The starting design was a nanobody directed at a DUF1905 domain-containing protein from Actinomycetes.

Target sequence: MAEFEVDAPLWLTDNGSWVFLSLPFDLADEIDDLTRGRQGGFGSVRVEVTLGPSTWRTSLFPAKAQETYVLPVKKAVRTAAGVAPGDVVHVRLRLVDA

Starting nanobody: EVQLVESGGGLVQAGGSLGLSCSASGLIFSDYMMGWYRQAPGKQREFVARIDVMRETFYADTVKGRFTISRDNAKNTVYLQMNSLKPEDTAVYYCSSLDPEMDQYWGQGTLVTVSS

Predicted complex (target, then binder):
């Protein structure tokens, strides 16, 4: 079970519908190595994430324009932590499944 | 209420082509990631293809180079063009959508049978 910590800004998609956090490139490379051939739904990597008071399971999505994985941070989590797009947040990620 | 309706399934010879479509209602379509999954009898449902809100596409390794996903946001429709079909592609194909809250919605499925 690999676990990682990331500090990164939340960002909002141009259409305003999704809030993401982009993973650093070296972490994305490590995740690629660890997860080769075991991608989950929507071509993604399953993770357990901790951000502030919230721990939940979600997916890392590869994003070609960002050249890395992006982590969706849903509204309930943002509300509980008191964070918004533009804020730098600290997350712990744990790879799940195999 | 989100509703997804697949169409275009049928019987096709190996090496042939088939186009699937999925009409969506009850949603702001441009806000959703759209995808296709498939399930063969006795197997787990597996990811096939995804197209996100930025129109980036992703494919399972087993279908890369043969299948193409696309979306028409004006028609609330996602498509899957399947070329060079193999008997191993036989499955029920499901349209799926994913909203920003990570809630996932499913169609009822359309059967694709590829004969040798």
């Amino acid at each position: 079970m690999a676990e990682f910590e990331v500090d990164a800004p939340l960002w909002l998609t141009d259409n305003g519908s999704w809030v993401f956090l982009s993973l650093p490139f070296d972490l994305a490379d490590e995740i690629d190595d660890l997860t080769r051939g075991r991608q989950g739904g929507f071509g993604s990597v399953r993770v357990e994430v901790t951000l502030g008071p919230s721990t939940w399971r979600t997916s890392l999505f590869p994003a070609k324009a960002q050249e890395t994985y992006v982590l969706p941070v849903k509204k309930a989590v943002r509300t509980a932590a008191g964070v918004a797009p533009g804020d730098v947040v600290h997350v712990r990620l744990r790879l799940v499944d195999a | 209420e989100v509703q997804l309706v697949e169409s275009g399934g049928g019987l096709v010879q190996a090496g042939g082509s088939l186009g699937l479509s999925c009409s969506a209602s009850g949603l702001i379509f441009s806000d959703y990631m759209m995808g296709w999954y498939r399930q063969a009898p006795g197997k787990q449902r597996e990811f096939v293809a995804r197209i996100d809100v930025m129109r980036e596409t992703f494919y399972a390794d087993t279908v890369k180079g043969r299948f193409t996903i696309s979306r028409d946001n004006a028609k609330n429709t996602v498509y899957l063009q399947m070329n060079s079909l193999k008997p191993e592609d036989t499955a029920v194909y499901y349209c799926s959508s994913l909203d920003p809250e990570m809630d996932q919605y499913w169609g009822q499925g359309t059967l694709v049978t590829v004969s040798s």

Residues are numbered sequentially along each chain, not by an antibody scheme. All structures and binding outcomes were computed, not measured.

The binder's M33, V53, L98, P100 and M102, drawn from all three CDRs, gathered around W18 in a target loop. M33, L98 and M102 also met F61 on a target strand. CDR2 reached the target's helical K64 and A65, while framework residue F47 lay against the target loop bearing G41 and F42.

## Design 1

R50H and E101M were combined. In CDR2, R50 had hydrogen-bonded to the target's F42 backbone and touched F61; in CDR3, E101 had hydrogen-bonded to the target's K75 backbone. With these changes, binding was predicted to be far poorer. No reliable complex emerged, and neither change could be singled out.

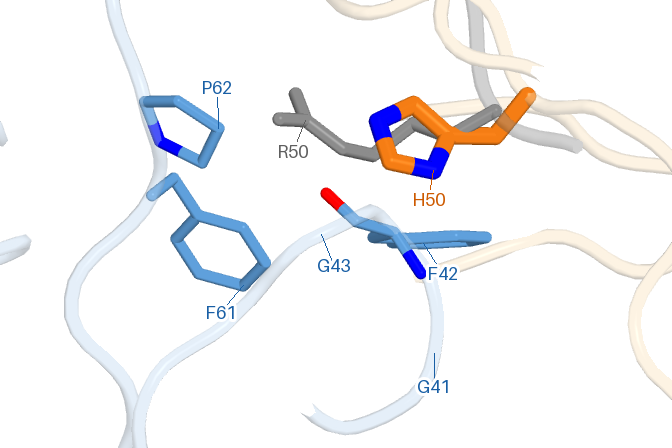
R50H near target F42 and F61, with the old side chain gray, the new one orange and target residues blue. Dashes in these pictures mark polar contacts in a single prediction; the text counts only contacts that most of the models share.

## Design 2

T57H in CDR2 accompanied S96I, P100F and E101W in CDR3. T57's backbone had bonded to target K64, P100 had rested on S17 and W18, E101 had met K75, and S96 had lacked steady contact. Carrying these changes, the binder was expected to attach much less firmly. Its placement was uncertain, possibly because four larger side chains crowded the interface.

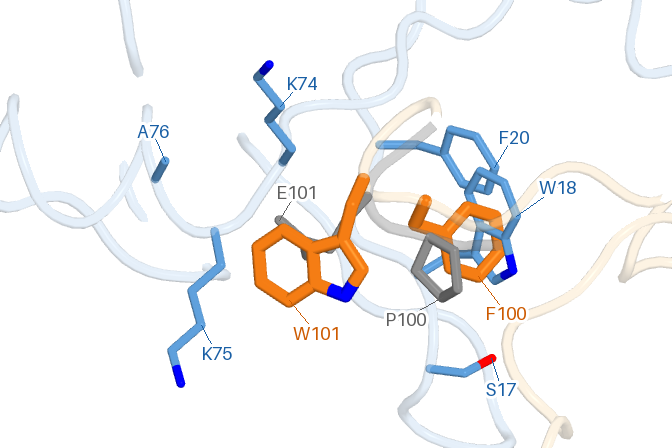
P100F and E101W overlaid on the earlier pose, near target S17, W18 and K75.

## Design 3

S96A altered a position without steady contact, and E101I replaced the partner of target K75. Due to this pair, the modelled interaction was severely undermined, with no dependable pose. All three designs with a hydrophobic residue at 101 had fared badly, although none tested it alone.

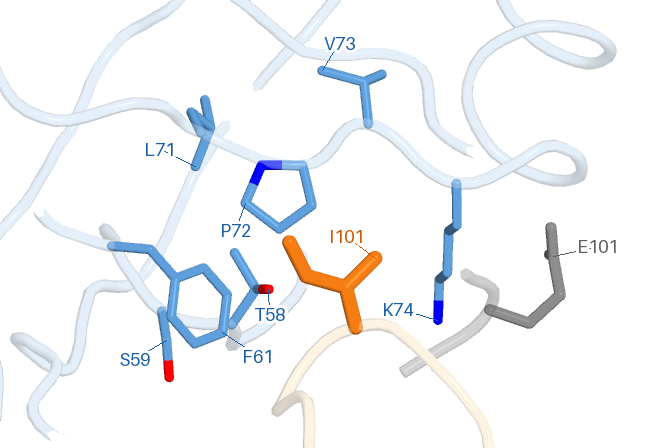
E101I overlaid on the earlier pose, near target F61, P72 and K74.

## Design 4

T57Q lengthened a residue whose backbone bonded to target K64. Per the model, it probably left recognition intact. The bond persisted, as suits a main-chain contact, but the change was not kept.

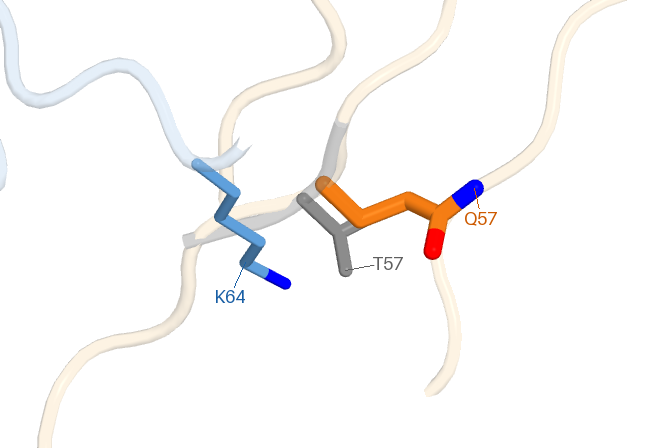
T57Q beside target K64.

## Design 5

G35T, R50S, F58Y and S97F were made together. R50 had contacted target F42 and F61, and F58 had lain against P62 and K64; G35 and S97 had no steady partners. Our model estimated that the set greatly diminished binding. Without a credible pose, the cause remained unresolved.

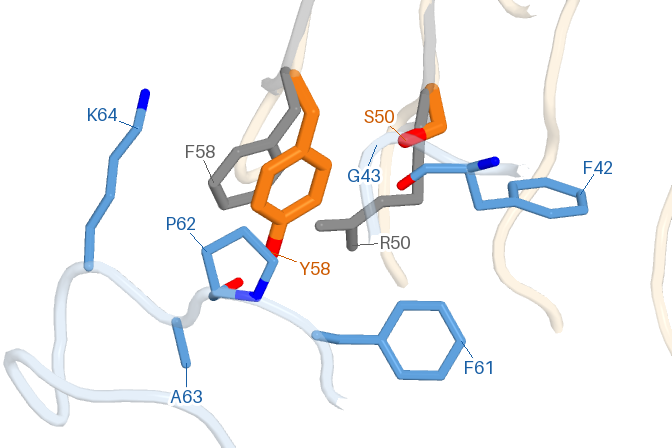
F58Y and R50S overlaid on the earlier pose, near target F42, F61, P62 and K64.

## Design 6

E101Q removed the charge from the residue bonded to target K75. With this change, predicted binding was comparable. Q101 only grazed target K74 and K75, and binder L98 lost contact with W18. Neither the charge nor the hydrogen bond therefore seemed essential. The starting sequence remained the best design so far.

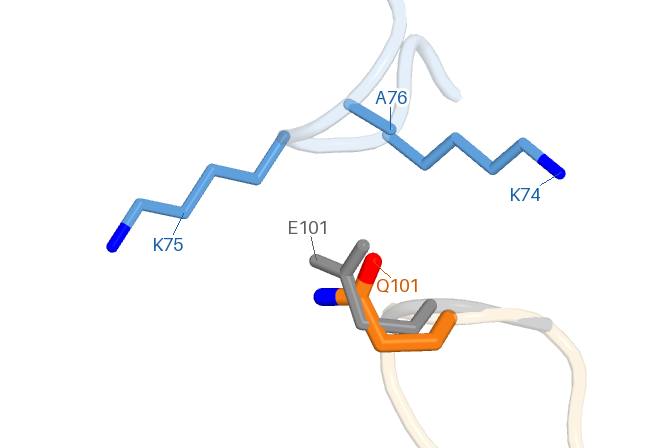
E101Q beside target K74 and K75.

## Design 7

D31Y in CDR1 joined V53I, M54V and R55G in CDR2. D31 had touched target S17 and bonded through its backbone to W18, V53 had touched W18, and M54 and R55 had made no steady contact. Carrying all four, the binder was predicted to attach more firmly.

Y31 kept the old contacts and added target N15, while I53 added T13. Broader coverage of this loop may have outweighed the loss of the binder's S30 bond to N15 and E56 contact with A63. All four changes were carried forward.

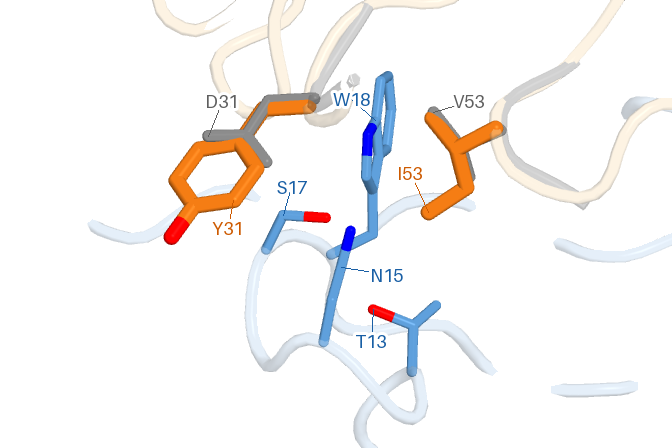
D31Y and V53I with target T13, N15, S17 and W18.

## Design 8

Y32N replaced a CDR1 residue without steady contact, and T57S trimmed one whose backbone bonded to target K64. Due to the pair, the computed interaction was reinforced. Both positions kept their roles, but binder S30 regained its backbone bond to target N15, suggesting a subtle settling of CDR1. This became the best design so far.

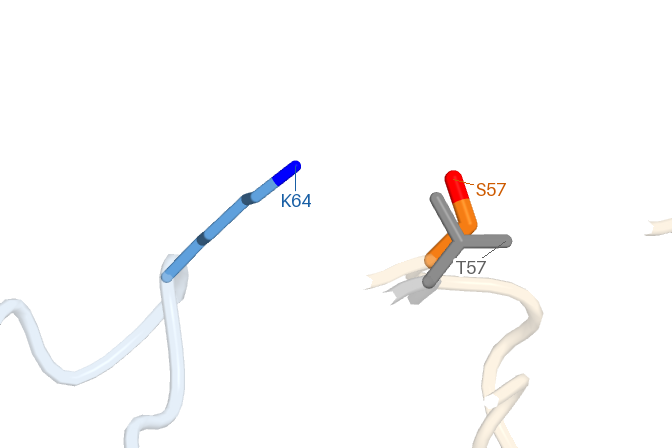
T57S beside target K64.

## Design 9

R50T shortened the arginine, which now lay against target F42 and F61 and bonded to the F42 backbone. Per the model, it probably enhanced recognition. T50 retained only side-on contact with F42, but binder M33 gained F42 and F47 gained G40. The smaller residue may have let this target loop nestle closer. The change was kept, and it showed that losing arginine need not explain designs 1 and 5.

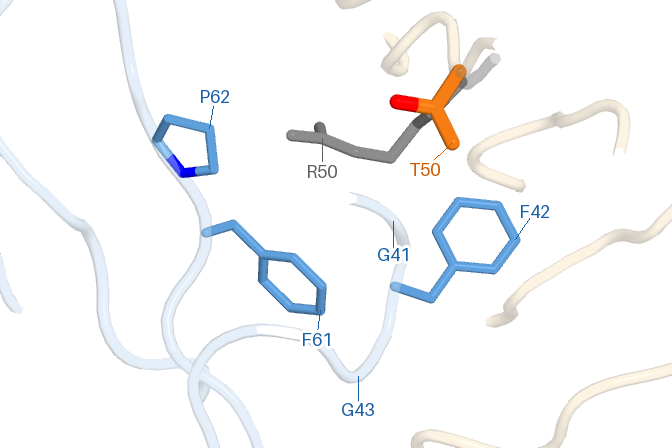
R50T with target G41, F42 and F61.

## Design 10

S30T and G35N altered CDR1, where S30's backbone bonded to target N15 and G35 skimmed F42. Our model estimated that they sharply diminished binding. T30 lost the bond. Target F42 gained binder F47 and F58 but lost M33 and a backbone hydrogen bond from Y37, while F47 left G40. Asparagine may have displaced that loop, though it was not tested alone.

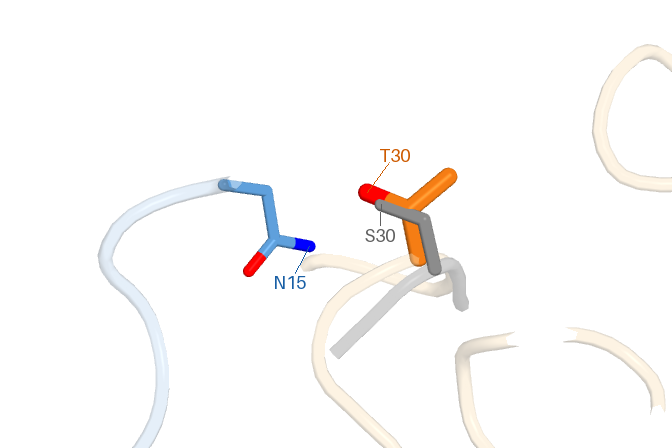
S30T beside target N15.

## Design 11

S96G removed a side chain that lightly brushed target F42. With this change, binding was predicted to be poorer. Binder M33 lost F42, W106 gained it, and T50 picked up G41. Serine may have helped shape the site holding F42 despite little direct contact.

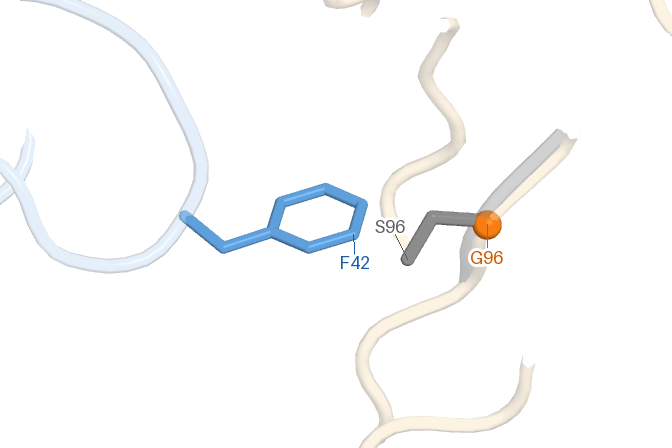
S96G beside target F42.

## Design 12

I53A cut back the side chain resting on target T13 and W18. Carrying it, the binder was expected to attach far less firmly. A53 made no steady contact, and binder L98 also lost W18. Alanine was probably too short to support this hydrophobic cluster.

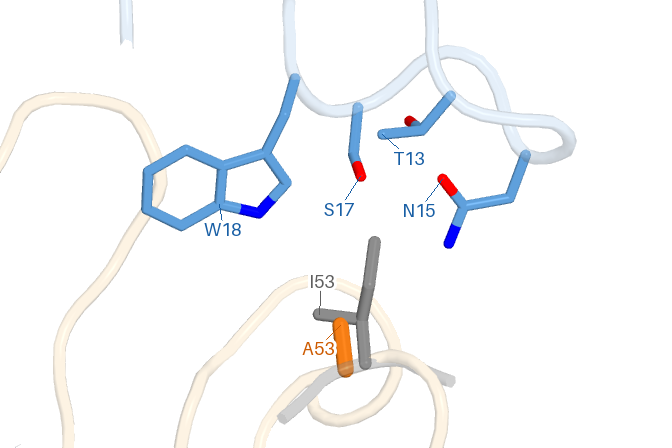
I53A with target T13 and W18.

## Design 13

S96Y and E101D changed residues that by now only grazed the target, at F42 and at K74 and K75 respectively. Due to these changes, the predicted interaction was strongly undermined. Y96 pressed on target F42, which gained contacts with binder T50 and F58 but lost those with Y37 and L98. Binder E56 also lost its bond to A65. D101 stayed marginal, so crowding by tyrosine was a plausible but unisolated cause.

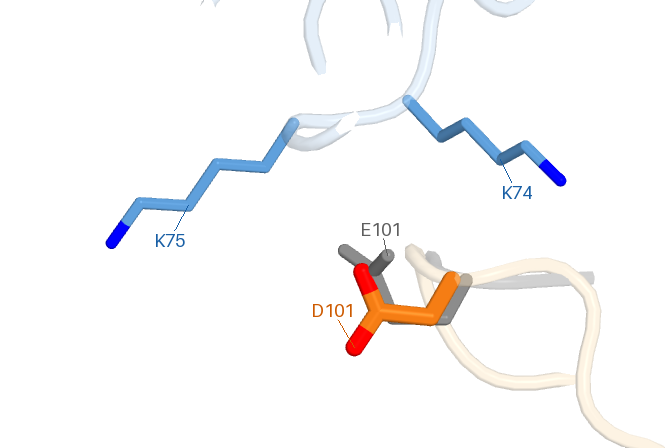
E101D beside target K74 and K75.

## Design 14

F58S removed the ring lying on target P62 and K64, and L98F enlarged a residue touching W18, F42 and F61. Per the model, the pair probably impaired recognition severely. No trustworthy pose resulted; either lost packing or excess bulk could have been responsible.

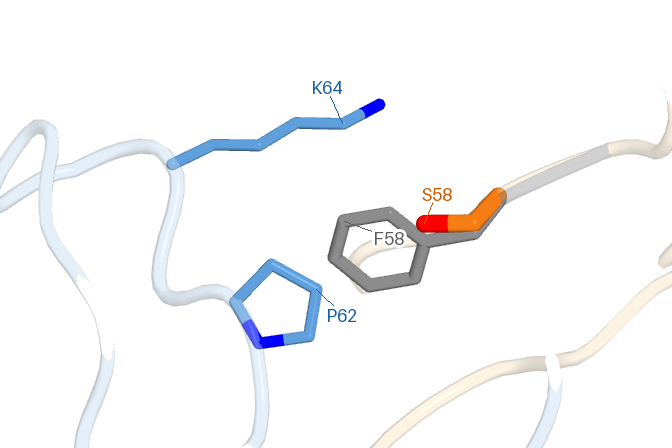
F58S overlaid on the earlier pose, near target P62 and K64.

## Design 15

P100M replaced the proline against target S17 and W18. Our model estimated that it greatly diminished binding, and the binder could not be placed reliably. Proline's compact ring may both fit this surface and hold CDR3 in shape, which flexible methionine would not.

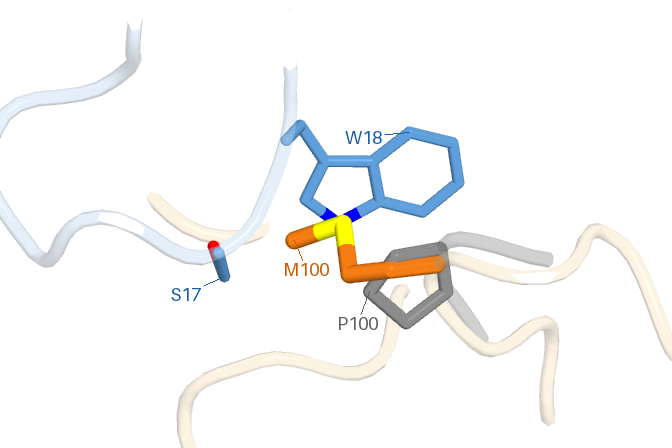
P100M overlaid on the earlier pose, near target S17 and W18.

## Design 16

I53L moved the branch point of the side chain contacting target T13 and W18. With this change, modelled binding was poorer. L53 kept W18 but missed T13, as the original valine had. Isoleucine's shape, beyond its hydrophobicity, apparently let it reach both.

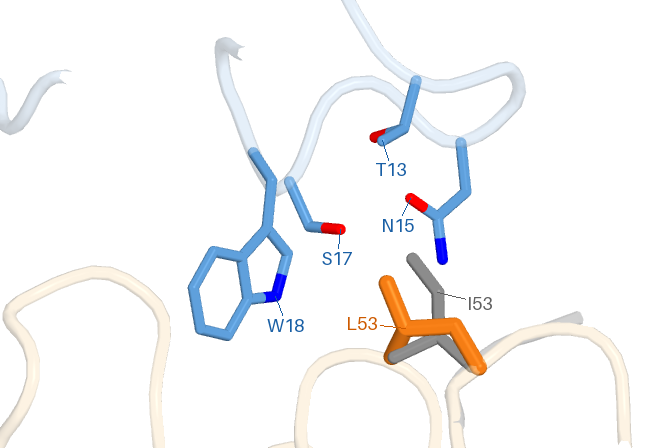
I53L with target T13 and W18.

## Design 17

Y31R, I53T, L98I and P100V changed four neighbours of target W18, which had also touched N15, T13, F42 and S17 respectively, among other residues. Carrying them, the binder was predicted to attach much less firmly. No convincing complex formed; losing I53 and P100, each sensitive alone, may have sufficed.

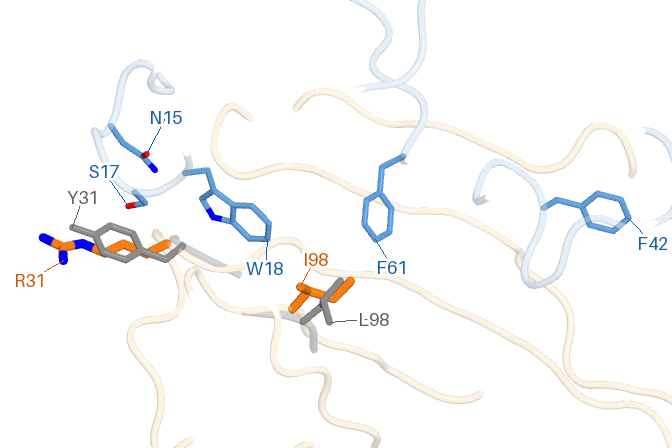
L98I and Y31R with target N15, S17, W18, F42 and F61.

## Design 18

Y31H, I53T, L98M and P100D altered the same four residues around target W18. Due to this set, the computed interaction was badly undermined. H31 lost target N15, T53 made only glancing contacts, M98 lost W18, and D100 touched W18 alone. Although binder Y37 gained packing on F42, the more polar surroundings probably suited the tryptophan poorly.

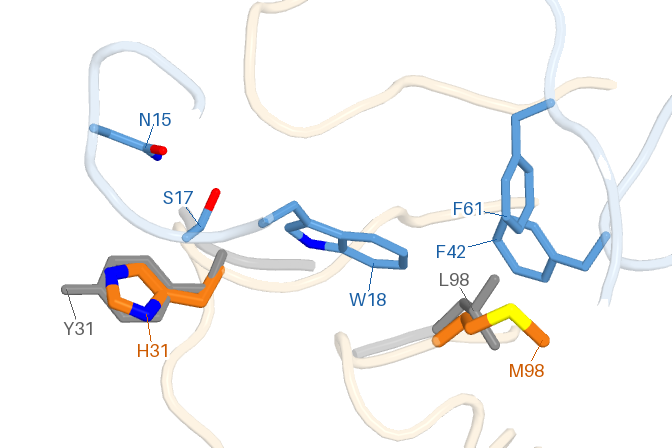
Y31H and L98M with target N15, S17, W18, F42 and F61.

## Design 19

Y31H, E56S, S57I and P100L were combined. Y31 and P100 had flanked target S17 and W18, E56 had bonded to the K64 and A65 backbone, and S57 to K64. Per the model, recognition was probably much impaired. The pose was unreliable, as in several other designs lacking P100, but the changes could not be separated.

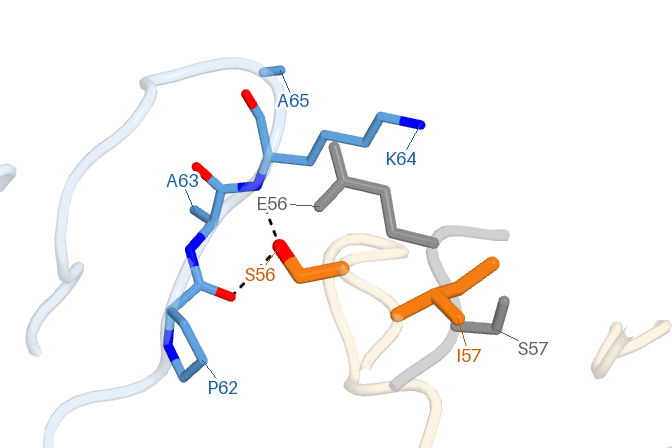
E56S and S57I with target K64 and A65.

## Overall best design

Design 9 was the best overall, carrying D31Y, Y32N, R50T, V53I, M54V, R55G and T57S. Its interface was modelled with confidence, and its predicted binding was far better than that of the start.

Final sequence: EVQLVESGGGLVQAGGSLGLSCSASGLIFSYNMMGWYRQAPGKQREFVATIDIVGESFYADTVKGRFTISRDNAKNTVYLQMNSLKPEDTAVYYCSSLDPEMDQYWGQGTLVTVSS

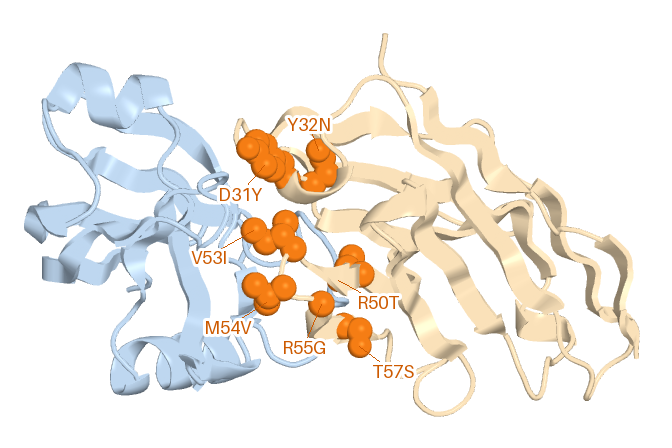
The whole final complex, with the target pale blue, the binder pale orange and side chains differing from the start as orange spheres.

The predictions favored a closely fitted, largely hydrophobic surface around target W18, F42 and F61, built from binder M33, I53, L98, P100 and M102. Isoleucine at 53 and proline at 100 had the clearest support, while tyrosine at 31 extended coverage to target N15. Near target F42, they favored threonine over arginine at 50 and serine over glycine at 96, with Y37 bonding to the target backbone. At target P62 to A65, the best design retained aromatic F58, hydrogen-bonding E56 and a backbone bond from 57, where small or neutral polar residues were tolerated.

The predictions argued against shrinking or reshaping I53 and against replacing P100. Added bulk at 35 or 96 and hydrophobic residues at 101 also looked unfavorable, though these were seen only alongside other changes.